Researcher: The binder covers a patch of helices and loops, rich in acidic side chains, on the AAA ATPase of Halococcus thailandensis.

The target sequence is: MLRTGRFSEKIEVPPPAADTRIALFDAHLSAPVDGIDPEAIGARTDGFVASDMANVAERSARKAMQRAKSETGSGEVTQQDVMEAVSEVDSGQ

The starting antibody Fv is: VH: EVQLVQSGAEVKKPGESLNISCKASGYTFPYYWLAWVRQLPGKGLEWMGIINPILEDIRYSPSFQGQVTISADKSISTAYLQWRSLKASDSAVYYCARAKNKLSAFDLWGRGTLVTVSS VL: QSVLTQPPSVSGAPGQRVTISCAGSSSNIGAGNSVYWYQQLPGTAPKLLIYGNNIRPSGVPDRFSGSKSGTSASLAITGLQAEDEADYYCQSSDSSVPGSAVFGTGTKVTVL

Modelled complex:
């Protein structure tokens, strides 16, 4: 938890908590979802900041869109799309 | 049991305030969006707005912006639809509905709350 | 608020096929947004029937099917049965109002 108050006249902002990371992912996602496990997303994104969660959402949507172009389907984001996107962001890809 | 339980029918007069509720059970309430949908007598479904309980991100239909207030209390897994001053034209059935995200289908619906506003 | 246009009613005899059109625009279905379908039996809440344009949730019979093309979508009911008599609504999102849902005008299915 961030300790507020007068220490070196600087307030350190911690990475968002798991619930907030899940909500940030969802807020940035531009596609509907099928079979998403929000708790697994939270568990796999420890230390991710808001821009990381936006990147995960953007990559996830792109994977679903590419699948829709090459398959019959709705372009719904799956848990596998999200976990692949997390792995890519985590590795700096 | 996964369900949305809505508050009971209301009979009100024009000018009165109203707060109706939608309580979730059987799932992790804050991880889903919760929408309100109006159905006027003999008419179709109208989306009123939607809330993300964690971010408190509320999106209103332009037709309902400023007409109602949507809110949620995560501690009791409950969403609310509120009027400051009811009109006779607010007489309708009001449904709450869950979506996995703001673009997903409404996969869970309450039974509806009948609101009757008459002078 | 934009709307998706559906025929007011369709009818068919038991065992026949009926289709319900859902006409949208470039800001909703034509933007590539998914189409969902709901069944509302008389006096009851809507129930999700089709999501992702053509995916049936568990428990929905395979005689219900959805499709999407261009700015429009369609629901087909084959092997029409008496219990299919209900109101049917399509729904999509509207890209011009982020986070919005847009319902169709509704179609009453009558089984003759």
């Amino acid at each position: 938890m961030l300790r507020t108050g007068r220490f070196s006249e600087k307030i350190e902002v911690p990475p968002p908590a798991a619930d907030t990371r899940i909500a940030l992912f969802d807020a940035h996602l531009s596609a509907p979802v099928d079979g998403i496990d929000p708790e697994a997303i939270g568990a796999r994104t420890d230390g991710f900041v808001a821009s990381d969660m936006a990147n995960v959402a953007e990559r996830s949507a792109r994977k679903a869109m590419q699948r829709a172009k090459s398959e019959t389907g709705s372009g719904e984001v799956t848990q596998q799309d999200v976990m692949e996107a997390v792995s890519e962001v985590d590795s700096g890809q | 049991e996964v369900q949305l339980v809505q508050s009971g029918a209301e009979v009100k007069k024009p000018g009165e305030s109203l707060n109706i509720s939608c309580k979730a059970s059987g799932y992790t309430f804050p991880y889903y969006w919760l929408a309100w949908v109006r159905q006027l007598p003999g008419k179709g479904l109208e989306w009123m707005g939607i809330i993300n309980p964690i971010l408190e991100d509320i999106r209103y239909s332009p037709s309902f912006q400023g007409q109602v207030t949507i809110s949620a209390d995560k501690s009791i897994s409950t969403a609310y639809l509120q009027w400051r001053s009811l009109k006779a034209s607010d007489s309708a059935v009001y449904y709450c509905a869950r979506a996995k995200n703001k673009l997903s289908a409404f996969d869970l619906w309450g039974r509806g709350t009948l609101v009757t506003v008459s002078s | 608020q934009s709307v998706l246009t559906q025929p007011p009613s369709v009818s068919g005899a038991p065992g026949q096929r009926v289709t319900i059109s859902c006409a949208g625009s470039s800001s909703n279905i034509g933007a590539g947004n998914s189409v969902y379908w709901y069944q509302q039996l008389p006096g009851t809440a809507p129930k999700l029937l089709i999501y992702g344009n053509n995916i049936r949730p568990s428990g929905v019979p395979d005689r219900f099917s959805g499709s999407k093309s261009g700015t429009s979508a369609s629901l087909a009911i084959t092997g029409l049965q008496a219990e299919d008599e209900a109101d049917y609504y399509c729904q999509s999102s509207d890209s011009s109002v982020p986070g919005s849902a847009v319902f169709g005008t509704g179609t009453k299915v009558t089984v003759l």

Modeller: All structures and binding effects here are computed, and none is measured. HC and LC mark the binder's heavy and light chains, each numbered sequentially; residues without a chain label are the target's.

Researcher: HC S104 hydrogen-bonds to the backbone of V33. What does HC S104→L do?

Modeller: The variant is predicted to bind far worse, and it cannot be placed reliably on the target. Leucine lacks the hydroxyl and may be too bulky here.

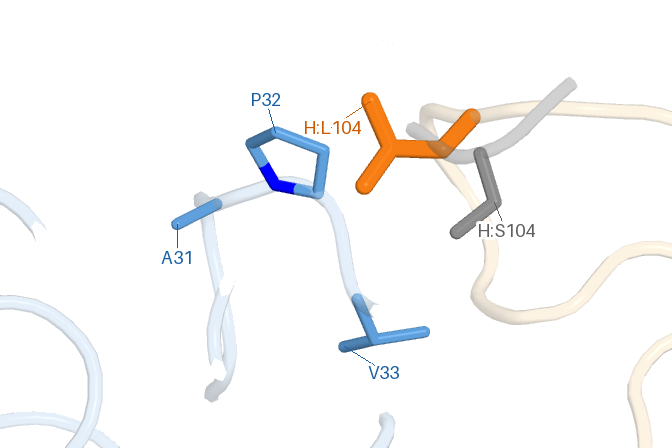
HC S104→L near A31, P32 and V33, with the old side chain gray, the new one orange and target residues blue. Only one of the repeated predictions is pictured each time, with dashes for its possible hydrogen bonds; the text goes by what most predictions agree on, which may be fewer bonds.

Researcher: And LC Y36→R, where tyrosine only grazes P32 and E76?

Modeller: This is predicted to bind better and becomes the running best. Arginine forms a salt bridge with D34 and a hydrogen bond to the V33 backbone, so its charge and reach probably suit this acidic loop. The pose also shifts: HC Y32 gains a hydrogen bond to E39, while HC Y31 loses one to D19.

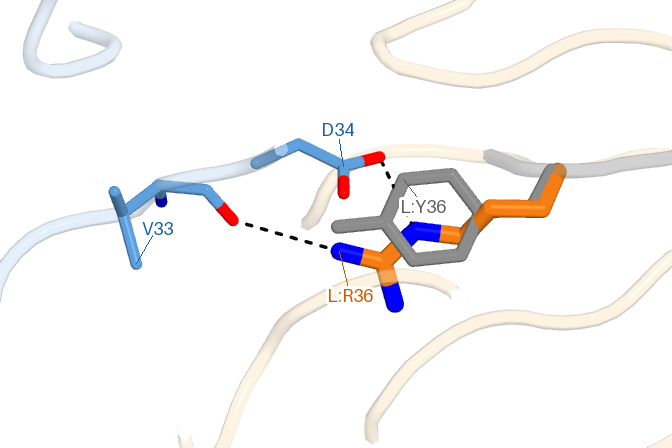
LC Y36→R beside V33 and D34, with the old binder overlaid on the new pose.

Researcher: HC N101 now rests against I36 and bonds to its backbone. How does HC N101→S fare?

Modeller: It is predicted to bind worse than the running best. Serine bonds to D26 instead; it may be too short to hold the loop at I36.

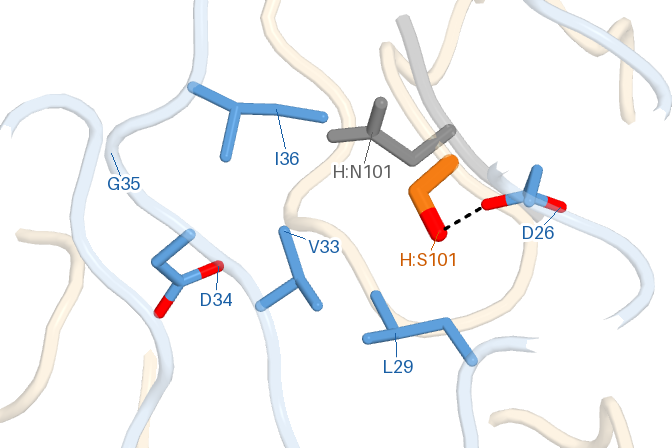
HC N101→S with D26, L29 and the loop from V33 to I36.

Researcher: What about HC I54→R? Isoleucine lies against D19 and A23.

Modeller: Predicted binding is worse. Arginine makes a salt bridge with D19 and a hydrogen bond to T20, but gives up A23, and HC K102 loses a backbone hydrogen bond with D26. The new polar contacts apparently do not repay those losses.

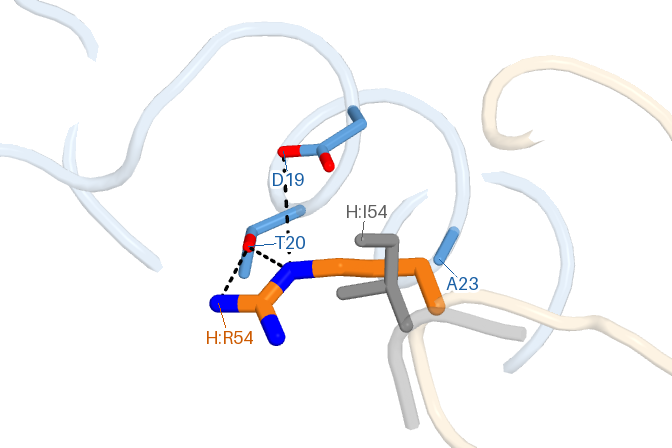
HC I54→R near D19, T20 and A23.

Researcher: HC Y32 contacts P38 and bonds to E39. What happens with HC Y32→M?

Modeller: That design is predicted to bind far worse, with no dependable pose to inspect. Methionine has neither the ring nor the hydroxyl, and either loss could matter.

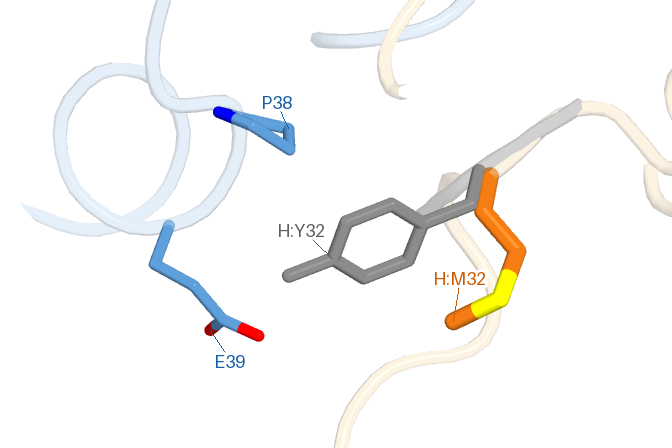
HC Y32→M near P38 and E39, with the variant overlaid on the earlier pose.

Researcher: And HC L103→F, where leucine just brushes V33?

Modeller: It is predicted to bind about as well, so leucine stays. Phenylalanine settles against L29 and V33, but HC N101 loses its bond to I36, perhaps cancelling the gain.

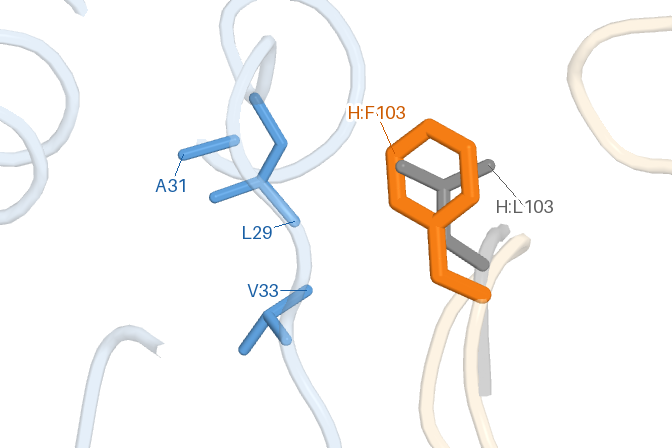
HC L103→F beside L29, A31 and V33.

Researcher: In the running best, HC S104 sits against D34. What does HC S104→T give?

Modeller: A design predicted to bind worse, although threonine touches both V33 and D34. It keeps a hydroxyl, so this trial and the leucine one together suggest little room beyond serine.

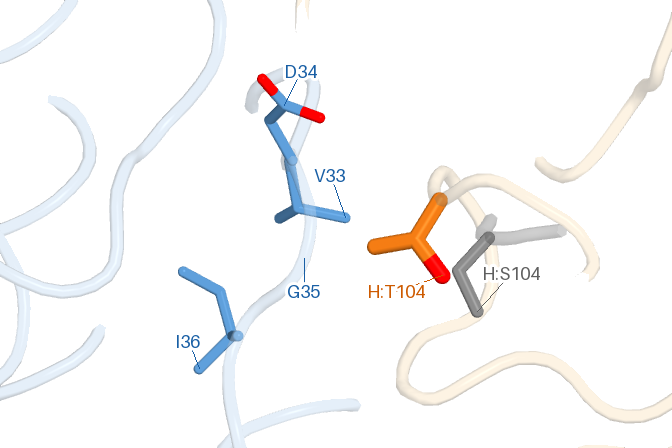
HC S104→T along V33, D34, G35 and I36.

Researcher: HC L55 leans on A23. How about HC L55→I?

Modeller: With isoleucine, the Fv is predicted to bind worse. The A23 contact remains, while HC N101 loses its I36 bond and HC S104 its D34 contact. Nothing local clearly explains this.

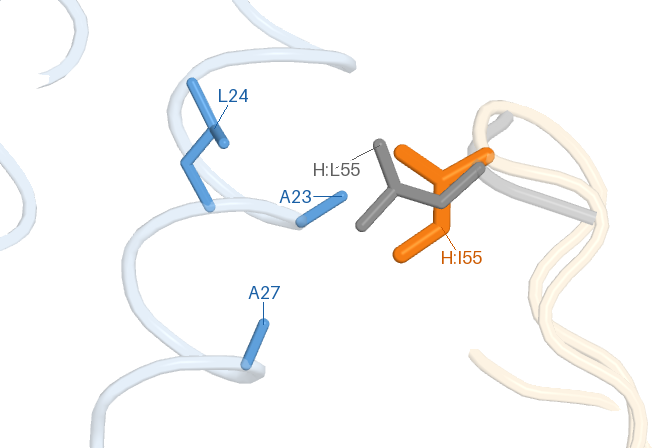
HC L55→I near A23, L24 and A27.

Researcher: LC Y51, in the framework, lies over D34 and G35. What comes of LC Y51→R?

Modeller: The prediction is worse binding. Arginine forms a salt bridge with D34 and bonds to its backbone, but the G35 contact goes, as does the bond from LC N53 to E76. With LC R36 already pairing with D34, another charge may be worth less than the ring.

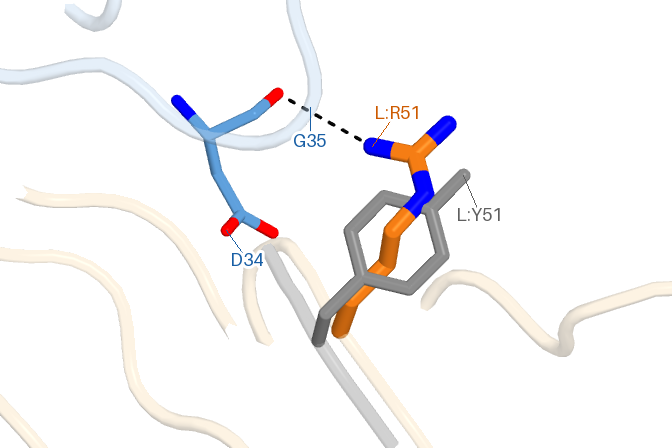
LC Y51→R beside D34 and G35.

Researcher: And LC N33→Y? Asparagine hardly reaches P32.

Modeller: This variant is predicted to bind better, so the change joins LC R36 in the running best. Tyrosine only skims E76, and HC N101 loses its I36 bond; the contacts do not explain the gain.

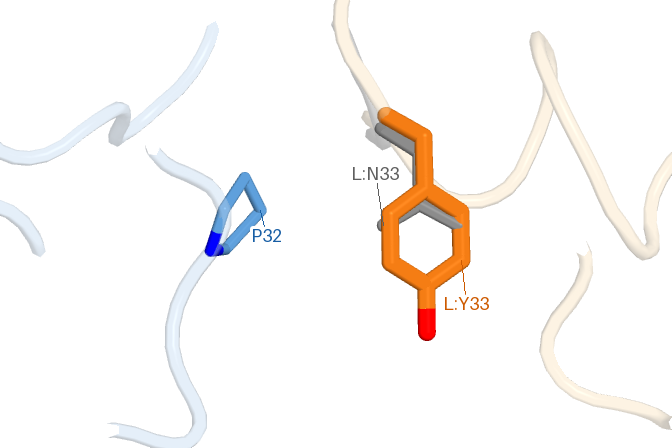
LC N33→Y near P32.

Researcher: LC S34 touches D34 and hydrogen-bonds to E76. What does LC S34→P do?

Modeller: It is predicted to bind worse. Proline meets P32 instead, and the salt bridge from LC K68 to E76 disappears. Losing both links to E76 is a plausible cause.

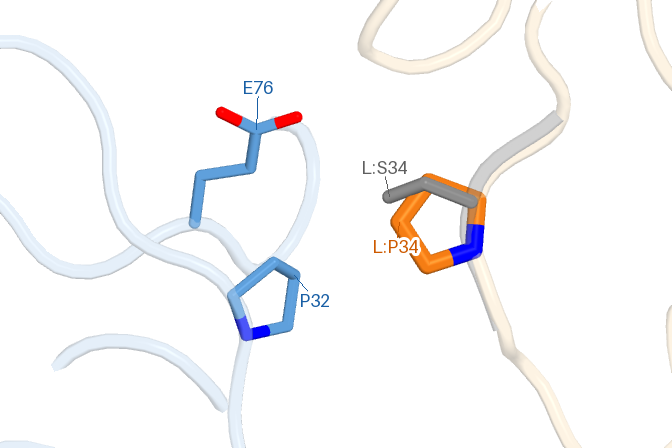
LC S34→P near P32 and E76, with the old binder overlaid on the new pose.

Researcher: HC N101 now touches D26 and hydrogen-bonds to it. How does HC N101→S fare in this setting?

Modeller: Here it is predicted to bind far worse. Serine scarcely reaches D26 or V33, and LC N53 and LC K68 both let go of E76. Both serine trials suggest that asparagine's extra reach matters.

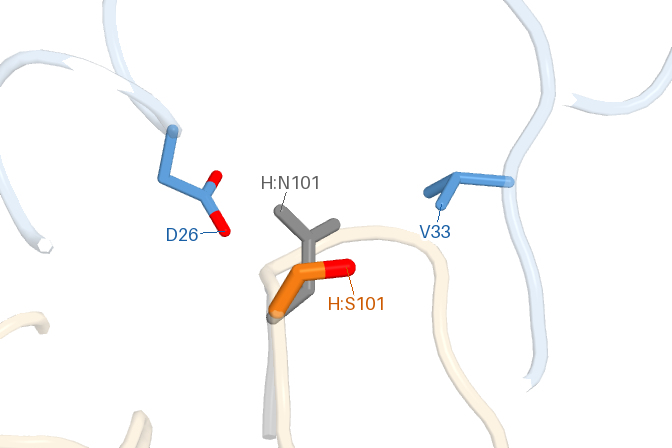
HC N101→S beside D26 and V33.

Researcher: What about HC L103→P, with leucine now resting on V33?

Modeller: Predicted binding is essentially unchanged, and the running best stands. Proline keeps only a faint V33 contact, while HC N101 picks up V33 and I36, which may compensate.

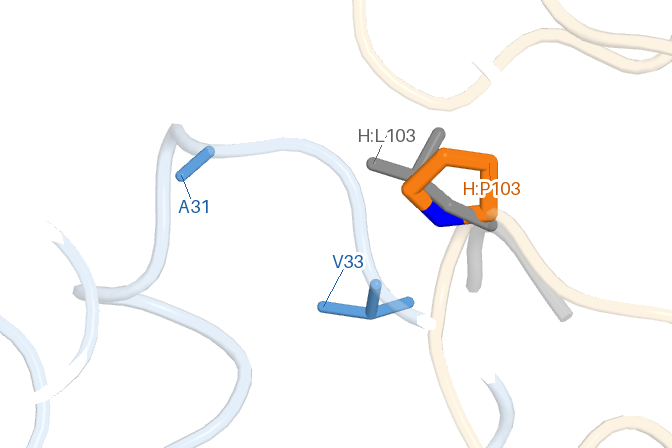
HC L103→P near A31 and V33.

Researcher: HC N52 makes marginal contact with A23. And HC N52→Q?

Modeller: The two are predicted to bind similarly, so asparagine stays. Glutamine is just as peripheral. HC N101 gains backbone bonds to G35 and I36 while links to D26 and E76 are lost elsewhere, possibly an even trade.

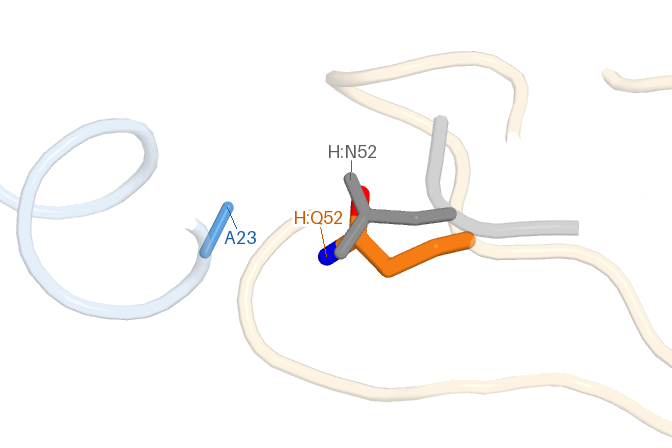
HC N52→Q beside A23.

Researcher: HC P30 sits against D19. What happens with HC P30→T?

Modeller: The design is predicted to bind better, and the change is kept. Threonine preserves the contact and adds a hydrogen bond to D19, which proline cannot donate. That likely accounts for the gain.

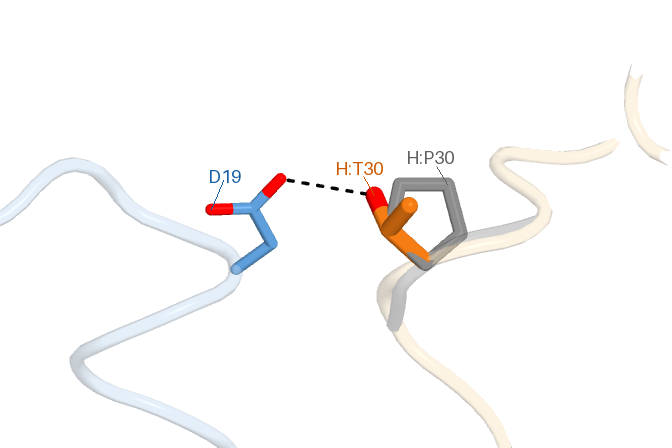
HC P30→T beside D19.

Researcher: Which design is best overall?

Modeller: The one carrying HC P30→T/LC N33→Y/LC Y36→R, which is predicted to bind far better than the start, with a confidently modelled interface.

Its sequence is: VH: EVQLVQSGAEVKKPGESLNISCKASGYTFTYYWLAWVRQLPGKGLEWMGIINPILEDIRYSPSFQGQVTISADKSISTAYLQWRSLKASDSAVYYCARAKNKLSAFDLWGRGTLVTVSS VL: QSVLTQPPSVSGAPGQRVTISCAGSSSNIGAGYSVRWYQQLPGTAPKLLIYGNNIRPSGVPDRFSGSKSGTSASLAITGLQAEDEADYYCQSSDSSVPGSAVFGTGTKVTVL

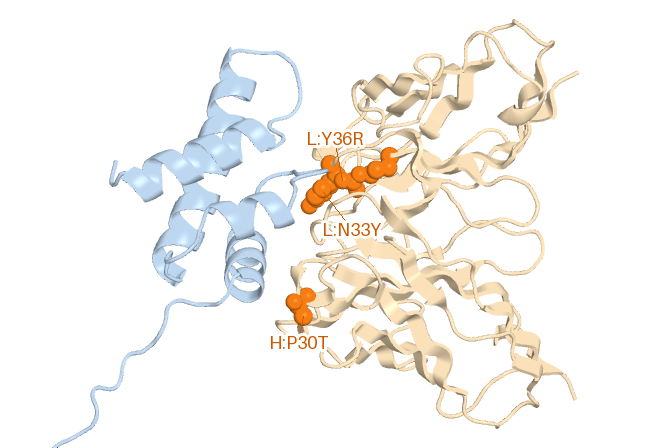
The whole final complex, with the target pale blue, the binder pale orange and the changed side chains as orange spheres.

Researcher: What does this target want from a binder?

Modeller: The predictions favor well-placed hydrogen-bond donors and positive charges facing its acids: HC T30 at D19; HC W33, HC N101 and HC K102 at D26; LC R36 at D34; and LC S34, LC N53 and LC K68 at E76. They favor tyrosine at HC 32, against P38 and E39, and at LC 51, over D34 and G35. Tyrosine is also preferred at LC 33, for unclear reasons. Along the helix at D19 and A23, they favor keeping the nonpolar HC I54 and HC L55, while HC 52 and HC 103 tolerate the changes tried.

They disfavor enlarging HC S104, shortening HC N101 and putting proline at LC 34. Charge alone is not enough: arginine at HC 54 or LC 51 gains a salt bridge, yet is predicted to bind worse.